The target was a DUF4369 domain-containing protein from Chryseobacterium.

Target sequence: MTKKIIGIFVVLLFYPLSAQQATALSYSGGQLSTGGTLFKVDSPSSKRGLSYDEIQGTPYLNKTFSKASFIISDKVNVETAPARYNAYSDNIEFKRGDEVLALLSDNPFTRVEFSDTNQILVKLNIDDDLKGYFFEIVKDKNSLYKKVIAKFNDFVPAANSYAMDRPANFNILNPTYYINTEKGFIKRPNNKREIIDQFPEKKAALNFFFKENKIRFDKEEDLKKLVIFLNQ

Starting binder, a 117-residue nanobody: QWQLVESGGGLVQAGGSLRLSCTASGFAVSTALTGWYRQTAGNEREWVAFISRKGELVYADSVKGRFTISRDNAKNTVYLQMNSLKPEDTAVYYCAAWSFERGRNSWGQGTPVTVSS

The two are predicted to dock like this:
């Protein structure tokens, strides 16, 4: 039986499990879970589910809910709600009164825009590497996308009586980048050759661009400069 | 409990027209984002057209100008008028309703549409 998510933040703070209470937050092809699967992470080391309160760190770049516009197609804003992005579950979470719910994968929204941060999430479904929510950094004929993932690191028991246990934690990984081009995506580019090979007609201009600009492929502002140049 | 029942599917020649209907029960269609998805074999459902609670209309690029979504609140029914049909419009068409209050889509059973060349 599926139950609506209830405002659980007070109750869950006091229990190592959500006390079997249900707040269903699940993403993508899934369903709202009932029966206490809110903010829970399977922990083989603990042989149970852990609530987010039992896990160090955070799966959120922005834990605070902010006003978001939910958009179908390009620019038709059909709904507005307080929302946040969960980088562990790859879900948009939204508020319904005191309840927090996940935006299931079968929803019609392709785009979520956060007014406070000017961040834009788009839902992609190209292939296994390009499925789920991506931050849109540049939108043009050549587009720049960013993926943020929070990894769950399970509890690690101490190796001996003189060592300490390592508590379970979330770790937000360094972002990865994707460039959408007419010929397909350049995934996780890390050198200029990958760019030039994708744009052989721009080879001379790109050689000059890279000579004049020291592009680091792990720096968002540098990739943004590159993609803006590609759209000129 | 939210229920959606589609009707109006069938076989039609290219260039022809069909009108799909979706009658809702358990909720008023004006309180939800309602519309249509379609699915071809081996593919995920793709959205086609929606009407928001405020009456805003949204169309997929592939159907814009050919399909019209409308809503009759008195009959609690959403319609999809499909004109200038093409063979690539062949799919099973599903009515759907979504709201923040439920947090998920409710689906109809689907109605097949076949457009022959």
């Amino acid at each position: 039986m599926t139950k609506k998510i209830i405002g659980i933040f007070v109750v869950l703070l006091f229990y190592p499990l959500s006390a079997q209470q249900a707040t269903a937050l699940s993403y993508s092809g899934g369903q709202l879970s009932t029966g206490g699967t809110l903010f829970k992470v399977d922990s083989p080391s603990s042989k149970r589910g852990l609530s987010y309160d039992e896990i160090q760190g955070t799966p959120y770049l922005n834990k605070t809910f902010s006003k978001a516009s939910f958009i179908i197609s390009d620019k038709v804003n059909v709904e507005t709600a307080p929302a946040r992005y969960n980088a562990y579950s790859d879900n948009i979470e939204f508020k319904r009164g005191d309840e927090v719910l996940a935006l299931l994968s079968d929803n019609p929204f392709t785009r979520v825009e956060f007014s406070d941060t000017n961040q834009i999430l788009v839902k992609l479904n190209i292939d296994d590497d390009l499925k789920g929510y991506f931050f849109e950094i540049v939108k043009d004929k050549n587009s720049l996308y960013k993926k943020v993932i929070a990894k769950f690191n399970d509890f690690v028991p101490a190796a001996n009586s003189y060592a300490m246990d390592r508590p379970a934690n979330f770790n937000i990984l360094n972002p990865t980048y994707y460039i959408n081009t007419e010929k397909g995506f350049i995934k996780r580019p890390n050198n200029k050759r990958e760019i030039i090979d994708q744009f052989p007609e721009k080879k001379a201009a790109l050689n000059f661009f890279f000579k004049e600009n020291k592009i680091r492929f792990d720096k968002e502002e540098d990739l943004k400069k590159l993609v803006i140049f590609l759209n000129q | 409990q939210w229920q959606l029942v589609e009707s109006g599917g069938g076989l039609v020649q290219a260039g022809g027209s069909l009108r799909l209907s979706c009658t809702a029960s358990g909720f008023a269609v004006s309180t939800a984002l309602t519309g249509w998805y379609r699915q071809t074999a081996g593919n995920e459902r793709e959205w086609v057209a929606f009407i928001s609670r405020k009456g805003e209309l949204v169309y997929a690029d592939s159907v814009k100008g050919r399909f019209t979504i409308s809503r009759d609140n008195a009959k609690n029914t959403v319609y999809l008028q499909m004109n200038s049909l093409k063979p690539e419009d062949t799919a099973v068409y599903y009515c759907a309703a979504w709201s923040f209050e439920r947090g998920r889509n409710s689906w109809g059973q689907g109605t097949p549409v076949t457009v022959s060349s």

The site combined hydrophobic strand residues of the target (Phe70, Ile72, Val76, Phe94) with a loop bearing Asp106, Pro108 and Phe109, and included the charged Glu79 and Arg96. Residues are numbered sequentially along each chain, not by an antibody scheme. All structures and binding outcomes were computational estimates, and none was measured. Each step introduced two mutations into the baseline, the best design up to that point.

## Step 1: W98Y and E101D

In the W98Y/E101D variant, the binder's predicted hold on the target was far weaker. Binder Trp98 had rested against target Leu103, Pro108 and Phe109, while the Glu101 backbone hydrogen-bonded to target Arg96. The smaller ring may have covered that loop less well, but the variant could not be placed reliably.

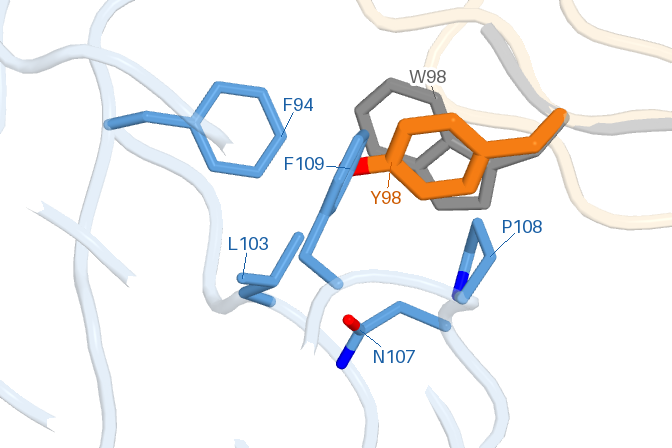
W98Y overlaid on the earlier pose, with the old side chain gray, the new one orange, and target residues including Leu103, Pro108 and Phe109 blue. Here and below, any dashes link polar atoms that lie close in one sampled model; the text counts only contacts that most of the models share.

## Step 2: L33F and R102K

Modeling suggested that, upon L33F and R102K, the binder lost much of its affinity. Binder Leu33 had nestled among target Ile72, Pro108 and Phe109, whereas Arg102 only grazed the target. Crowding by the phenyl ring was plausible, although no dependable pose emerged to show it.

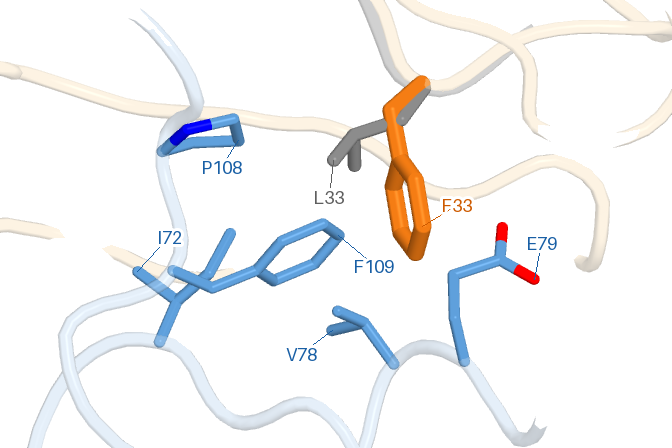
L33F overlaid on the earlier pose, near target Ile72, Pro108 and Phe109.

## Step 3: S52G and N105S

The predicted grip of the S52G/N105S variant neither tightened nor loosened appreciably, and the baseline was kept. Binder position 52 made no lasting contact in either form, and Ser105 gave up asparagine's hydrogen bond to the target Asp106 backbone. In the shifted pose, binder Glu56 met target Val76, perhaps compensating.

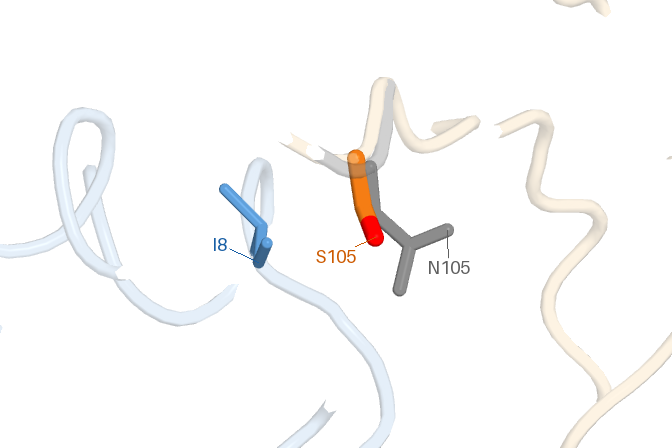
N105S with target Ile8, the old binder overlaid on the new pose.

## Step 4: L33Q and F100G

With L33Q and F100G, the computed hold was far weaker. No credible complex was obtained. Binder Phe100 had lain against target Phe70, Glu79, Ala81 and Phe94, so removing its ring while making Leu33 polar probably undermined two hydrophobic contact patches at once.

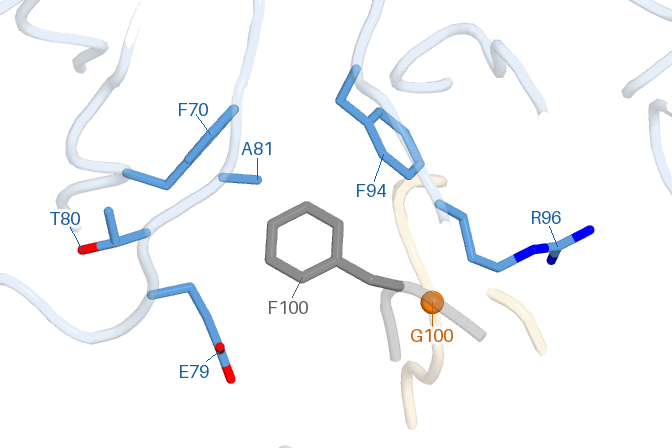
F100G overlaid on the earlier pose, near target Phe70, Glu79, Ala81 and Phe94.

## Step 5: V58A and W98F

Upon V58A and W98F, the binder roughly retained its modeled affinity, and neither mutation was adopted. Binder Ala58 still reached target Ile72 and Val76, suggesting that a methyl group sufficed. Phe98 kept only target Phe109 of tryptophan's partners, so tryptophan appeared replaceable in this pairing.

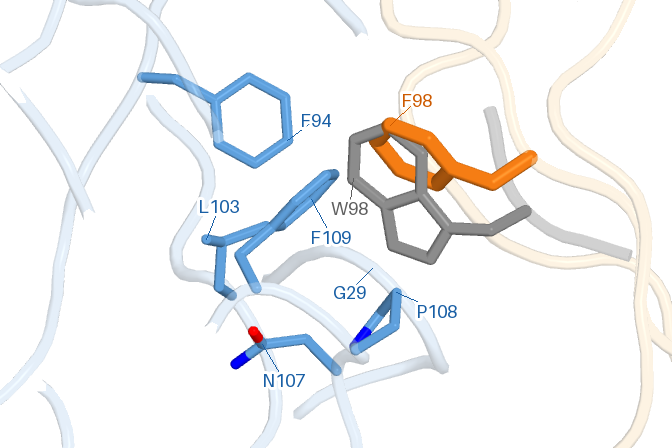
W98F near target Leu103, Pro108 and Phe109.

## Step 6: E101Q and N105K

The predicted grip of the E101Q/N105K variant loosened sharply. The original binder residues had hydrogen-bonded to target Arg96 and Asp106, respectively. Lysine might seem suited to an aspartate, but asparagine's bond had been to its backbone. Without a reliable pose, the cause remained open.

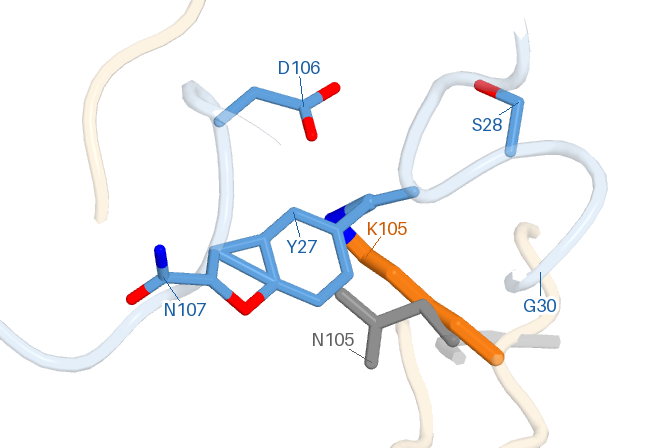
N105K near target Tyr27, Asp106 and Asn107.

## Step 7: L33W and W98Y

In the L33W/W98Y variant, the expected hold was far weaker. Both binder positions had contacted target Pro108 and Phe109, and their new arrangement was uncertain. An indole at 33 may have been too bulky, although W98Y had also accompanied an earlier loss.

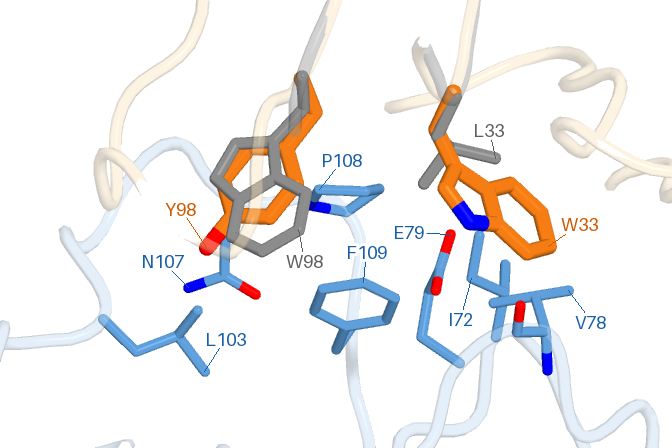
L33W and W98Y overlaid on the earlier pose, near target Ile72, Pro108 and Phe109.

## Step 8: S52T and V58A

Modeling suggested that, upon S52T and V58A, the binder gained affinity, and this variant became the baseline. Binder Thr52 brushed target Val76 and Val78, Ala58 stayed against target Ile72, and a shift in pose brought binder Leu33 onto Val78. Threonine's added methyl and the smaller alanine may together have fitted these hydrophobic strands better.

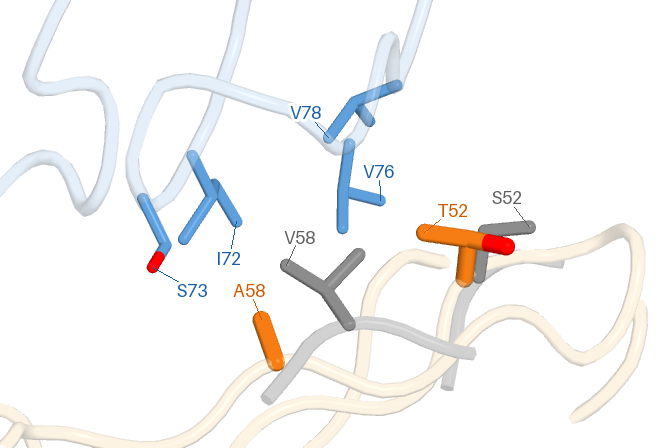
S52T and V58A near target Ile72, Ser73, Val76 and Val78.

## Step 9: E56D and F100Y

The computed grip of the E56D/F100Y variant loosened greatly. Binder Glu56 had leaned on target Val76, and Phe100 on a patch including target Phe70, Phe94 and Phe109. A shorter acid, or a hydroxyl among those rings, could have been costly, but no trustworthy pose distinguished these explanations.

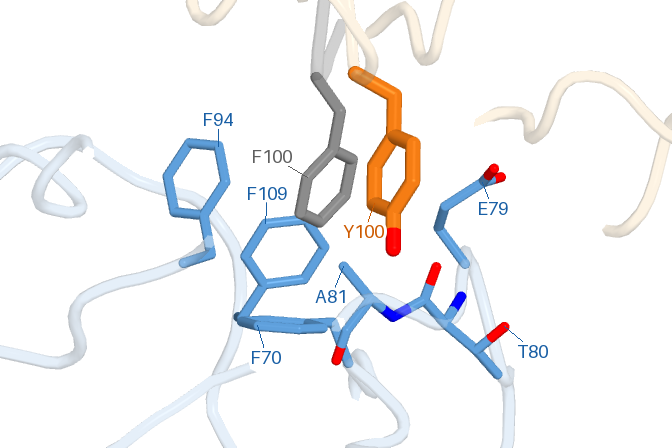
F100Y overlaid on the earlier pose, near target Phe70, Phe94 and Phe109.

## Step 10: R53T and G103L

With R53T and G103L, the predicted hold was essentially unchanged, and the baseline stood. Binder position 53 lost its salt bridge to target Glu79, while Leu103 settled against target Phe94 and Leu101, which glycine had only skimmed. The two effects may have cancelled.

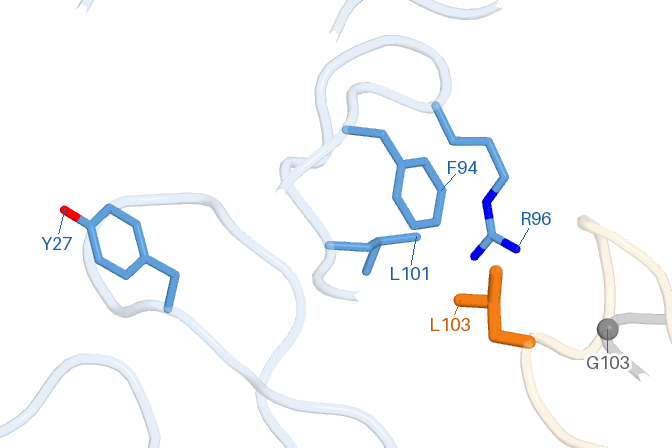
G103L near target Phe94, Arg96 and Leu101.

## Step 11: F100W and G103F

Upon F100W and G103F, the binder lost much of its modeled affinity. Both binder positions had bordered target Phe94, where two enlarged side chains may have competed for room. The variant's placement was too uncertain to confirm this.

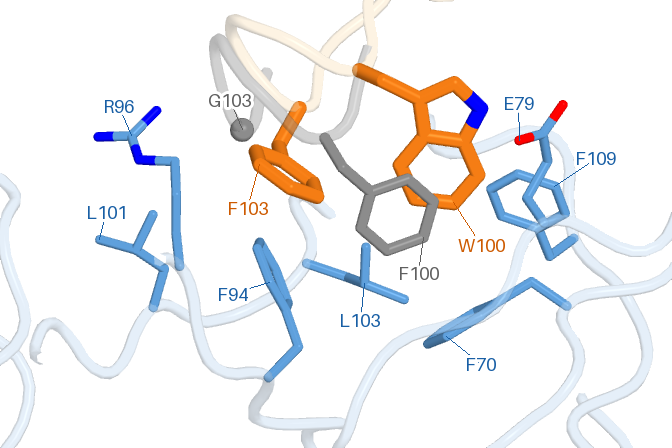
F100W and G103F near target Phe70, Phe94, Leu101 and Phe109.

## Step 12: L33F and N105D

The predicted grip of the L33F/N105D variant loosened markedly, leaving no convincing pose. Binder Leu33 had fitted against target Ile72, Val78 and Pro108, and an aromatic replacement again accompanied a loss. Binder Asp105 may also have been repelled by target Asp106.

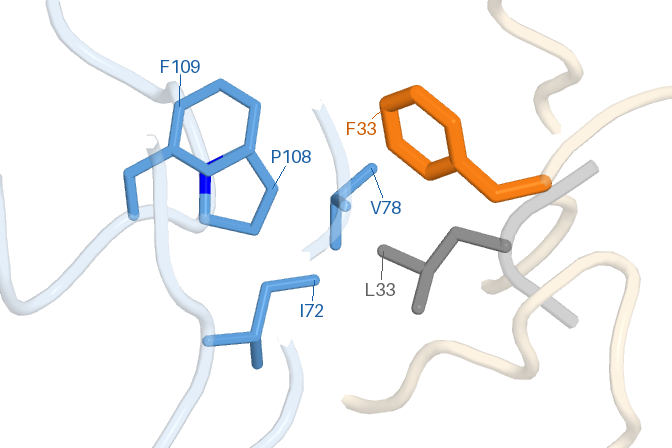
L33F near target Ile72, Val78, Pro108 and Phe109.

## Step 13: R53K and R102E

In the R53K/R102E variant, the computed hold was stronger, and both mutations were carried forward. Binder Lys53 preserved the salt bridge to target Glu79, and Glu102 kept the baseline's backbone hydrogen bond to target Arg96. An acid near that arginine may have been electrostatically preferable, but the contacts alone did not explain the gain.

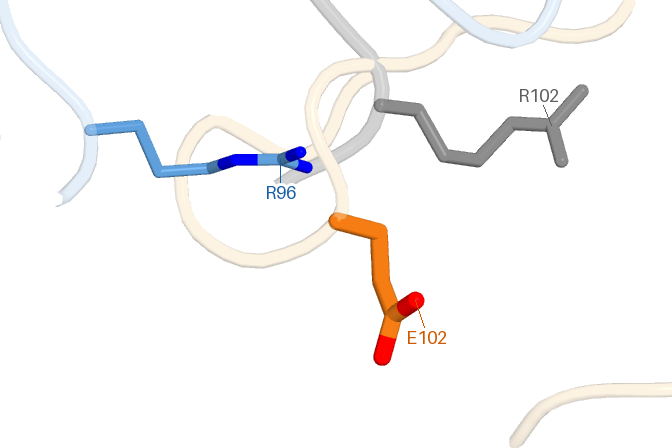
R102E with target Arg96, the old binder overlaid on the new pose.

## Step 14: E56V and A58N

Modeling suggested that, upon E56V and A58N, the binder lost affinity. Binder Val56 engaged target Val76, but Asn58 traded nonpolar contact with target Ile72 and Val76 for a hydrogen bond to Ser73. Binder Trp47 also left Ile72, so poorer burial of that residue may have outweighed the additions.

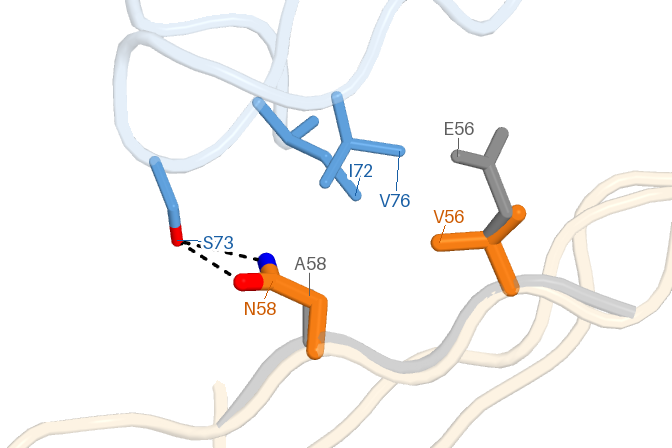
E56V and A58N near target Ile72, Ser73 and Val76, the old binder overlaid on the new pose.

## Step 15: F50P and E102V

The expected grip of the F50P/E102V variant loosened severely. Binder Pro50 kept target Ile72 but lost Pro108, while Val102 maintained the backbone bond to target Arg96. Proline may have disturbed the binder's strand, and removing the negative charge at 102 could have contributed.

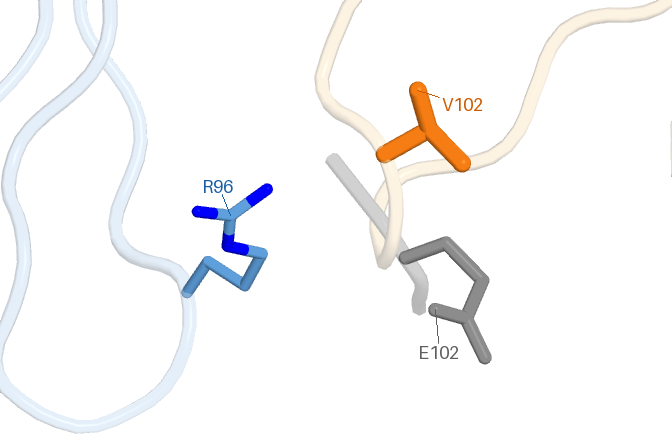
E102V with target Arg96, the old binder overlaid on the new pose.

## Step 16: F100L and N105A

With F100L and N105A, the predicted hold was stronger, giving a new baseline. Binder Leu100 retained phenylalanine's contacts with target Phe70, Glu79, Phe94 and Phe109. As the pose shifted, the backbones of binder Leu100 and Glu101 hydrogen-bonded to Glu79, and binder Ala105 paired backbone to backbone with target Thr37. Smaller side chains may have permitted these bonds, offsetting the like charges of Glu101 and Glu79 drawing close.

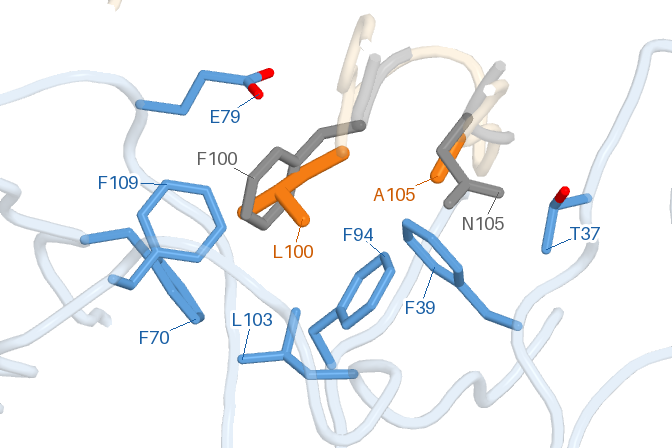
F100L and N105A near target Thr37, Phe70, Glu79, Phe94 and Phe109.

## The resulting design

The best design carried S52T, R53K, V58A, F100L, R102E and N105A, and was predicted to bind far better than the starting nanobody.

Final sequence: QWQLVESGGGLVQAGGSLRLSCTASGFAVSTALTGWYRQTAGNEREWVAFITKKGELAYADSVKGRFTISRDNAKNTVYLQMNSLKPEDTAVYYCAAWSLEEGRASWGQGTPVTVSS

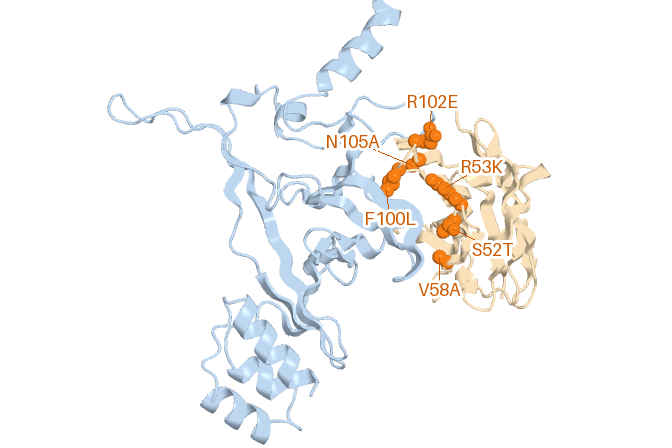
The final complex, with the target pale blue, the binder pale orange and the mutated side chains as orange spheres.

Because mutations came in pairs, preferences at single positions remained inferences. The predictions favored hydrophobic cover of target Ile72, Val78, Pro108 and Phe109 by binder Leu33, Trp47 and Phe50, supported by Thr52 and a small, nonpolar residue at 58. Tryptophan at binder position 98 suited the target's Pro108 loop, with phenylalanine tolerated, and leucine or phenylalanine at 100 suited the aromatic patch around target Phe94. Binder Lys53 with Glu102 was favored, as was Leu100 with Ala105. Polar anchors included backbone bonds to target Gly35, Thr37 and Glu79, and links from binder Tyr37 and Glu44 to target Asp106 and Lys131, respectively.

The predictions disfavored binder variants carrying aromatics or glutamine at 33, proline at 50, asparagine at 58, tyrosine at 98, a charge at 105, or glycine, tyrosine or tryptophan at 100. Overall, they favored moderately sized hydrophobic side chains that left room for backbone hydrogen bonds.